Our target is a ketosteroid isomerase-like protein from Actinomycetes: MGVVDDFRRTVLEKDVPAILATLSPDITFHSPVMPKPYRSRAAVAPLLTALAEVFEDFAYTAEFDGHSTEAVRPDVGSPRHALQFTATVDGKSITGMDVLATGDDGLISEVTVLVRPLTAAHSLARLVGRRMAEA

Our starting binder is a nanobody: QVQLVESGGGLVQAGGSLRLSCAASGYPFSKYTMGWYRQAPGKERELVAGILDDPDDTYYADSVKGRFTISRDNAKNTVYLQMNSLKPEDTAVYYCAAIGPREGMERYWGQGTQVTVSS

Predicted structure:
């Protein structure tokens, strides 16, 4: 059991402080809908809250283990974990992937969230953007 | 073995303030994430505020942001919730929770303390 399993479980519970506890203080979080990454637990917290509120019927459906292969990053060969999910957003089915990197402190140092299809992603962007503006 | 004991609840008029305390024992307090949750009658338990091992890493539900402040005193193994500008909608049983360090992330609950805000 590791930090990825903890992340998986706490996301399903929608428990934002517990999710944040799996993340490094130096976390880089790449939103499924915004181009600039969120850096720090404080920046990520309102995003996690918005995602937890917007996603309905969230479930993880597959899990993948791998490693970084790209030489342009200093972390070539570092572990990568991917958790495939399904959910509903604004009445539309959405499928996505949480790609996780672990750091030297044993916590998650980078998260990238990828989603499809485009029509559901547009709804996600609109609803998350509205909630983030109200935070 | 883990024990969480809430105190500080009570009856208060709208606009008033209360400070909740949660005294913890039986675990390495400084490494745990601590949270305050609440449950109103007929409602599901909801997260109110959380504080990580780094006391500057705090989280607040939108409904309490700007009015409530969570803090911790690692020397006293205590987490606090300062509740200002209280509204009748804040009426609930408030529970302290401890979330274990990464491996296993055991969750422990206190018995709860009643907060009632009258108009």
């Amino acid at each position: 059991m590791g930090v990825v399993d903890d992340f998986r479980r706490t996301v399903l519970e929608k428990d934002v402080p517990a999710i944040l506890a799996t993340l490094s203080p130096d976390i880089t979080f790449h939103s499924p809908v915004m181009p600039k990454p969120y850096r720090s637990r404080a920046a990520v917290a309102p995003l996690l809250t918005a995602l937890a509120e917007v996603f309905e019927d969230f479930a993880y459906t597959a899990e993948f283990d791998g490693h970084s292969t790209e030489a342009v990053r200093p972390d070539v060969g570092s572990p990568r974990h991917a958790l495939q999910f399904t959910a509903t957003v604004d009445g539309k089915s959405i499928t996505g992937m949480d790609v996780l990197a672990t750091g030297d402190d044993g916590l998650i140092s980078e998260v990238t969230v990828l989603v499809r299809p485009l029509t559901a992603a547009h709804s996600l962007a609109r609803l998350v953007g509205r909630r983030m503006a109200e935070a | 073995q883990v024990q969480l004991v809430e105190s500080g609840g009570g009856l208060v008029q709208a606009g008033g303030s209360l400070r909740l305390s949660c005294a913890a024992s039986g675990y390495p307090f400084s490494k745990y994430t601590m949270g305050w949750y609440r449950q109103a009658p007929g409602k599901e338990r909801e997260l109110v505020a959380g504080i990580l091992d780094d006391p500057d890493d705090t989280y607040y539900a939108d409904s309490v942001k700007g009015r409530f402040t969570i803090s911790r005193d690692n020397a006293k193994n205590t987490v606090y919730l300062q509740m200002n500008s209280l509204k009748p909608e804040d009426t609930a049983v408030y529970y302290c929770a401890a979330i274990g360090p990464r491996e296993g992330m055991e969750r422990y609950w206190g018995q709860g303390t009643q907060v009632t805000v009258s108009s």

Numbering runs sequentially along each chain, with no antibody scheme. All the structures and outcomes we discuss are computed; none is measured.

The site is mostly helical. Target Val16, Pro17, Ala18, Leu20 and Ala21 form a nonpolar patch, with acidic Asp6, Glu13 and Asp15 on one flank and basic Arg41 on another. Substitutions are always in the binder, and the partners I name for them belong to the target. Each mutant is built on the best design so far, the incumbent.

## Mutant 1

We begin in CDR3 with G104R+M105L+R107T. Gly104 hydrogen-bonds through its backbone to target Arg9, Met105 lies against Asp6, Thr10, Ala18 and Thr22, and Arg107 forms salt bridges with Glu13 and Asp15.

The mutant is expected to be a weaker binder, and it has no reliable pose. An arginine placed beside target Arg9 may bring crowding and repulsion, though we cannot separate the substitutions.

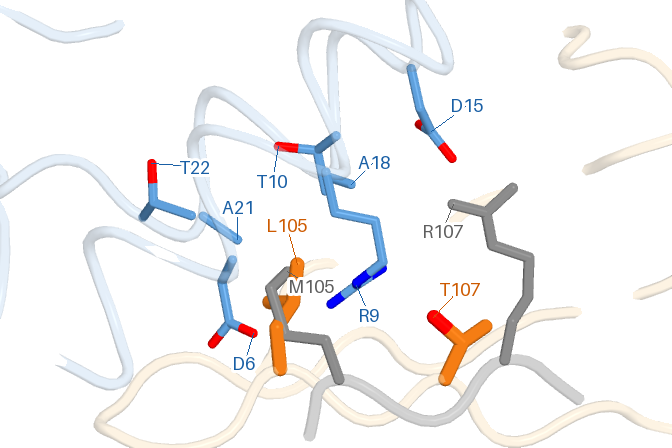
M105L and R107T near target Asp6, Asp15 and Ala18, with old side chains gray, new ones orange and target residues blue. In every panel, a dashed line is a polar contact in that particular model; the discussion ignores those that don't recur across predictions.

## Mutant 2

Now take D54E+D57T+M105L. In CDR2, Asp54 has no lasting partner, while Asp57 pairs with target Arg41. Met105 still rests on Asp6, Thr10, Ala18 and Thr22.

Together they are predicted to stabilize the complex, giving us a new incumbent. Glu54 takes over the salt bridge to Arg41, plausibly through its longer reach. Thr57 settles on Ala42, and Leu105 on Asp6, Ala21 and Thr22. Any of these could contribute.

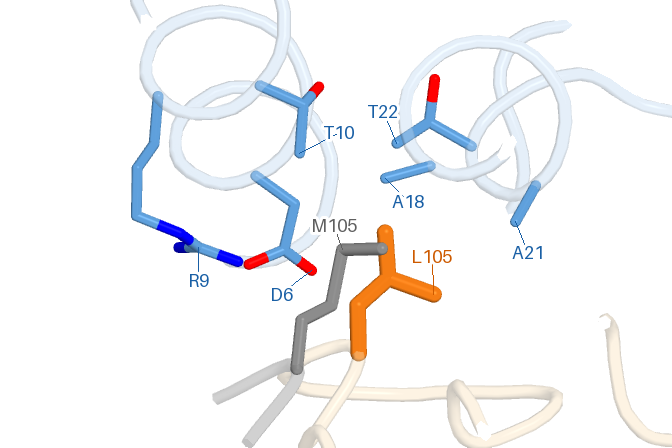
M105L among target Asp6, Thr10, Ala18, Ala21 and Thr22.

## Mutant 3

G50R+Y59M alters CDR2. Gly50 just grazes target Pro17, and Tyr59 covers Val16, Pro17 and Thr49.

We expect a much weaker binder, and no dependable pose emerges. There may be no room for arginine beside Pro17, and flexible methionine may replace a flat ring poorly.

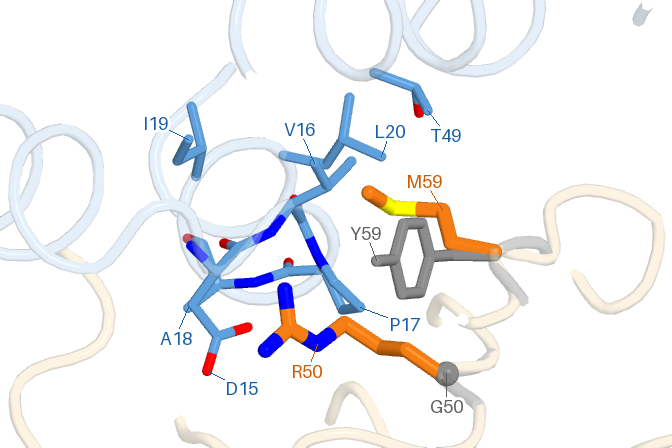
G50R and Y59M laid onto the incumbent's pose, near target Val16, Pro17 and Thr49.

## Mutant 4

In L52I+T57Q+Y59V, we replace Leu52, which leans on target Leu20 and Arg41; Thr57, on Ala42; and Tyr59, on Val16, Pro17 and Thr49.

This is predicted to destabilize the complex greatly. The placement is too uncertain to read contacts, but valine probably covers less of the nonpolar surface than tyrosine does.

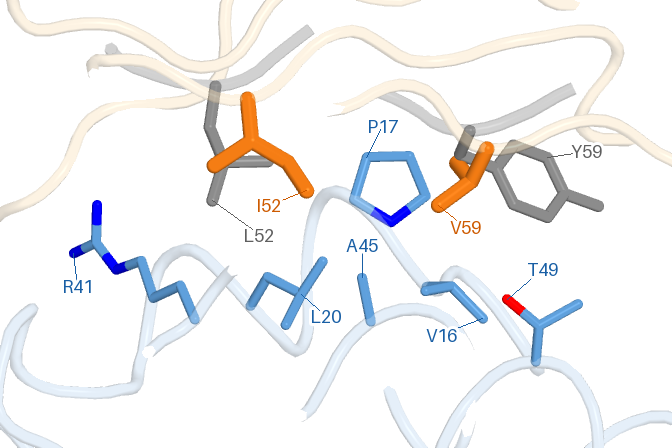
L52I and Y59V beside target Val16, Pro17, Leu20 and Arg41.

## Mutant 5

G50R+T57L changes the glycine at the edge of target Pro17 and the threonine touching Ala42.

A far weaker binder is expected, again without a settled pose. Both mutants carrying Arg50 fare badly, which suggests a tight space there, although neither tests it alone.

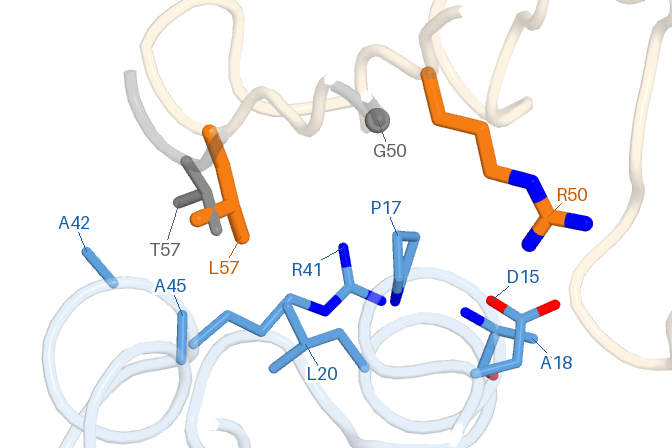
G50R and T57L with target Pro17, Arg41 and Ala42.

## Mutant 6

Back in CDR3, we have I99R+E103D. Ile99 sits against target Ala18, and Glu103 only brushes Asp6.

The pair is predicted to destabilize the complex severely, leaving no trustworthy pose. I suspect position 99, where a long, charged side chain now faces nonpolar surface.

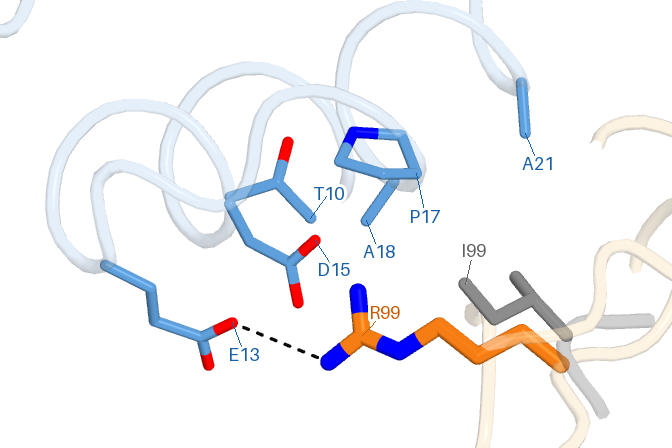
I99R near target Asp15, Pro17 and Ala18.

## Mutant 7

Next comes T33V+L52R+T57S. Thr33, in CDR1, touches target Pro17; Leu52 meets Leu20 and Arg41; Thr57 meets Ala42.

This mutant is expected to be a much weaker binder, and its position on the target is unresolved. Repulsion between binder Arg52 and target Arg41 is one plausible cause.

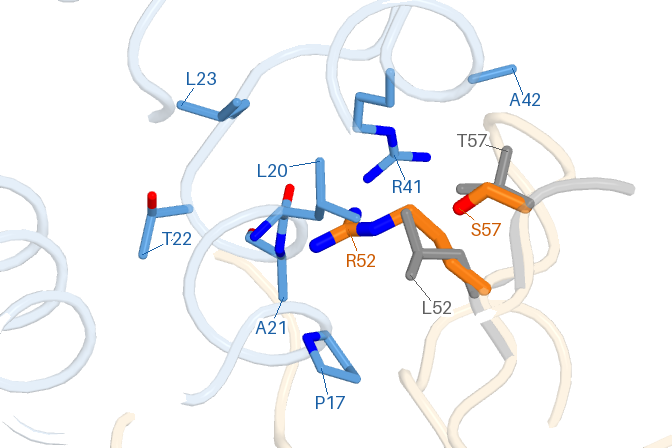
L52R and T57S laid onto the incumbent's pose, near target Leu20, Arg41 and Ala42.

## Mutant 8

Consider I99V+P101Y, both in CDR3. Ile99 contacts target Ala18, while Pro101 scarcely reaches Leu107.

The substitutions are predicted to stabilize the complex greatly, and this becomes the incumbent. Tyr101 spreads across target Val3, Asp6, Ala21, Thr22 and Leu107 and hydrogen-bonds to Asp6. Val99 touches Pro17 as well as Ala18.

The pose also shifts. The binder's framework residues Tyr37 and Leu47 gain target Pro17 and Val16, respectively. Binder Leu52 trades Leu20 for Ala42, and binder Asp53 loses its salt bridge to Arg41. A ring filling a previously underused surface is the likeliest explanation, though Val99 may help.

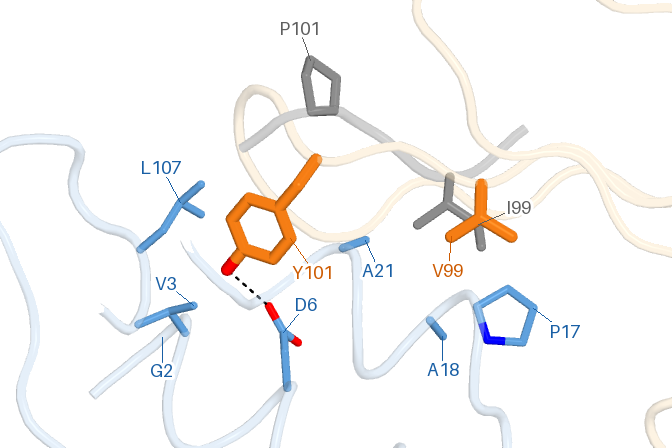
I99V and P101Y against target Val3, Asp6, Pro17, Ala18, Ala21 and Leu107.

## Mutant 9

What about L52D+Y59I+R107K? Leu52 now rests on target Arg41 and Ala42, and Tyr59 on Val16, Leu20 and Ala45. Arg107 bridges to Glu13 and Asp15, close to the like-charged Arg9.

The expectation is a far weaker binder. Asp52 hardly touches Arg41, despite the opposite charge. Ile59 picks up Pro17 and Thr49 but loses Leu20, and Lys107 keeps only Asp15. Lost packing at 52 and 59 may be the main cost.

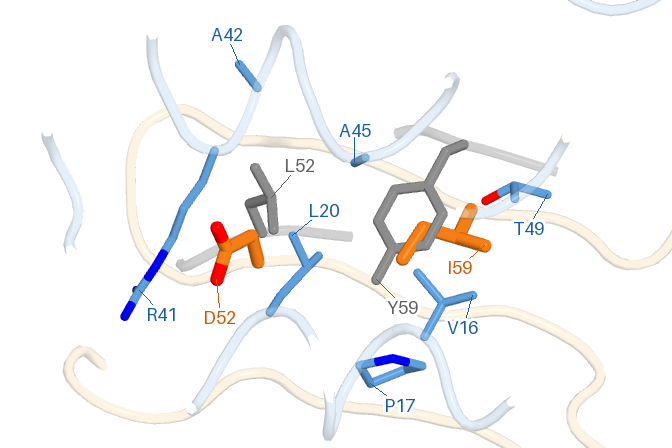
L52D and Y59I beside target Val16, Leu20, Arg41 and Ala45.

## Mutant 10

Y59L+Y101E replaces the tyrosine on target Val16, Leu20 and Ala45 and the one reaching from Val3 and Asp6 to Leu107.

A large destabilization of the complex is predicted. Leu59 retains only Val16, and Glu101 leaves the tyrosine's patch to pair with Arg41. That salt bridge apparently cannot repay the lost aromatic packing.

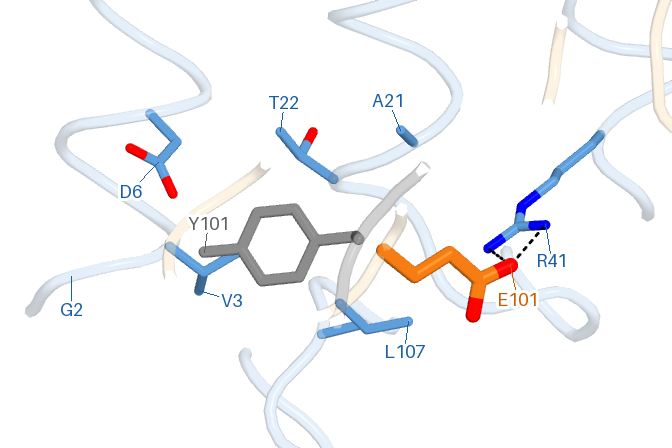
Y101E with target Val3, Asp6, Ala21, Arg41 and Leu107.

## Mutant 11

T33I+D53S+G100R touches every CDR. The old residues make only glancing contact: Thr33 with target Pro17, Asp53 with Arg41, and Gly100 with Ala21.

This one is expected to be a stronger binder and takes over as incumbent. Ile33 nestles against Pro17, Leu20 and Ala21, while Ser53 has no steady partner and Arg100 merely skims Ala21. Binder Tyr101 adds a hydrogen bond to the backbone of target Val3. Isoleucine's greater nonpolar bulk is the most visible reason, but it is not tested alone.

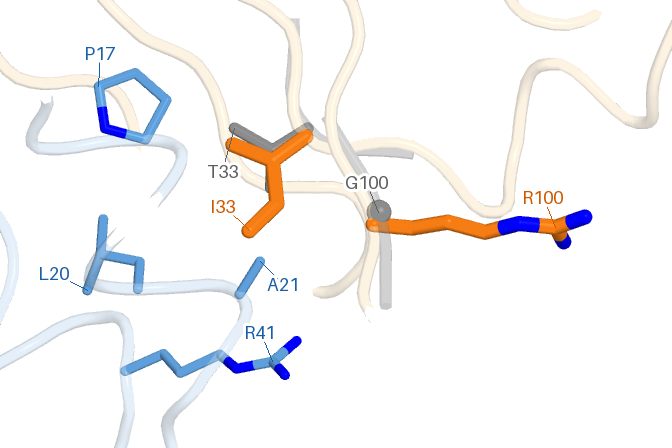
T33I and G100R near target Pro17, Leu20 and Ala21.

## Mutant 12

With Y59A+G104A, we change the tyrosine lying on target Val16, Leu20 and Ala45 and a glycine that grazes Asp6.

The mutant is predicted to destabilize the complex sharply. Ala59 only brushes Ala45 and Thr49, and Ala104 stays peripheral. Binder Asp62 gains a salt bridge to target Arg131, yet the missing ring seems to matter more.

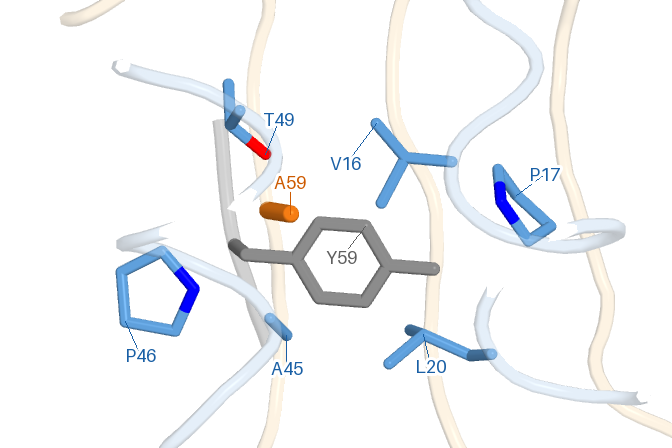
Y59A facing target Val16, Leu20, Ala45 and Thr49.

## Mutant 13

Here is E54M+Y59N+V99K. Glu54 by now has no regular partner, Tyr59 covers target Val16, Leu20 and Ala45, and Val99 touches Pro17 and Ala18.

We expect a far weaker binder, with no credible pose. Polar asparagine and charged lysine probably suit these nonpolar surfaces poorly, echoing the mutant with Arg99.

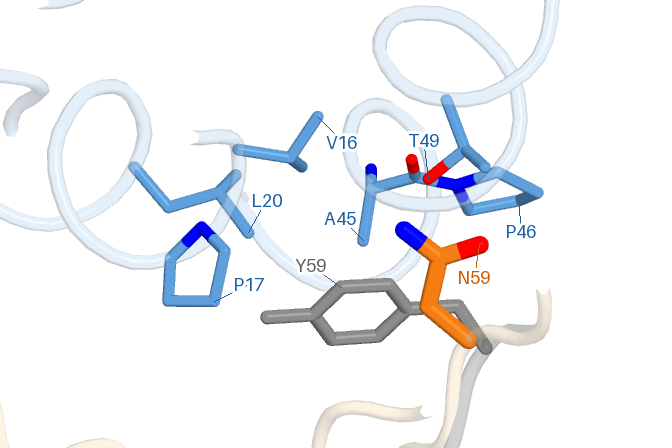
Y59N laid onto the incumbent's pose, near target Val16, Leu20 and Ala45.

## Mutant 14

Turn to K31S+T57D+R107T. Lys31, in CDR1, makes no lasting contact. Thr57 touches target Ala42, and Arg107 pairs with Glu13 and Asp15 near Arg9.

Predicted stability is essentially unchanged, so the incumbent stays. Ser31 remains unengaged, Asp57 keeps Ala42, and Thr107 has no steady partner. Perhaps those salt bridges are worth little, or relief from Arg9's repulsion offsets their loss. With Leu105 also carried successfully, suspicion for mutant 1 falls more heavily on G104R.

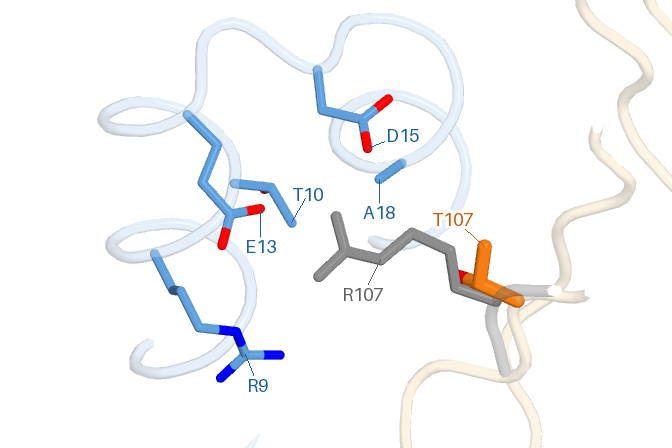
R107T beside target Arg9, Glu13 and Asp15.

## Mutant 15

Now Y59W+Y101G+R107T. Tyr59 lies on target Val16, Leu20 and Ala45. Tyr101 hydrogen-bonds to Val3 and Asp6 while covering Ala21, Thr22 and Leu107. Arg107 pairs with Glu13 and Asp15.

The result is expected to be a much weaker binder. Trp59 keeps the tyrosine's partners and adds Pro17, but Gly101 barely reaches Ala21 and Leu107, and Thr107 is again unengaged. Since R107T was tolerated in mutant 14, losing Tyr101 looks like the main cause.

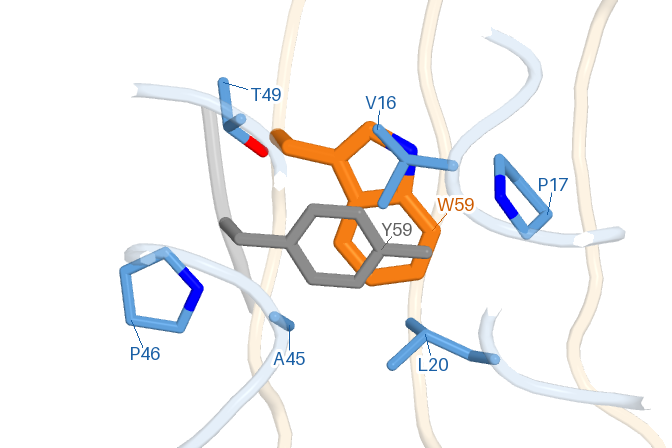
Y59W against target Val16, Pro17, Leu20 and Ala45.

## What the target wants

The best design overall is mutant 11, which carries T33I+D53S+D54E+D57T+I99V+G100R+P101Y+M105L. It has a confidently modelled interface and is expected to be a far stronger binder than the starting nanobody.

Its sequence is: QVQLVESGGGLVQAGGSLRLSCAASGYPFSKYIMGWYRQAPGKERELVAGILSEPDTTYYADSVKGRFTISRDNAKNTVYLQMNSLKPEDTAVYYCAAVRYREGLERYWGQGTQVTVSS

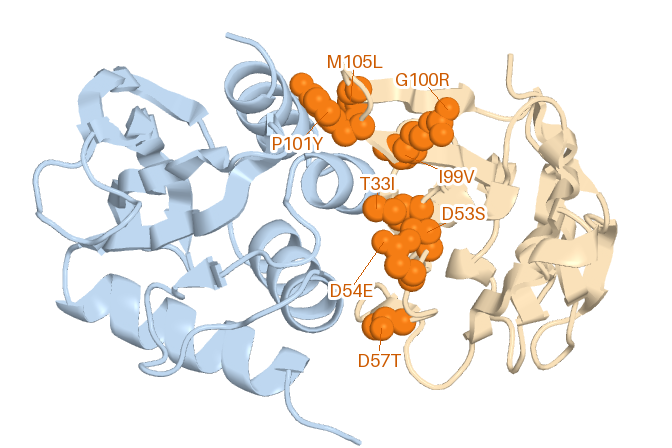
The final complex, with the target pale blue, the binder pale orange and side chains that differ from the start as orange spheres.

The predictions favor broad nonpolar packing, anchored by tyrosines. At binder position 101, they favor a ring that covers target Val3, Ala21, Thr22 and Leu107, with a hydroxyl available for hydrogen bonding near Asp6. At 59, they favor tyrosine over target Val16, Leu20 and Ala45. Every mutant replacing it fares much worse, though always with other substitutions, and tryptophan remains an open question.

Around target Pro17, the favored binder residues are aliphatic Ile33 and Val99, supported by framework Leu47 and by Tyr37, which also hydrogen-bonds to target Asp15. Binder Leu52 supplies packing against target Arg41 and Ala42. Salt bridges appear less important, since binder position 57 accepts threonine or aspartate and Arg107 seems dispensable.

Finally, bearing in mind that no substitution is tested alone, the predictions argue against arginine at binder positions 50 and 104, positive charge at 99, either charge at 52, and trading either anchoring tyrosine for a smaller side chain.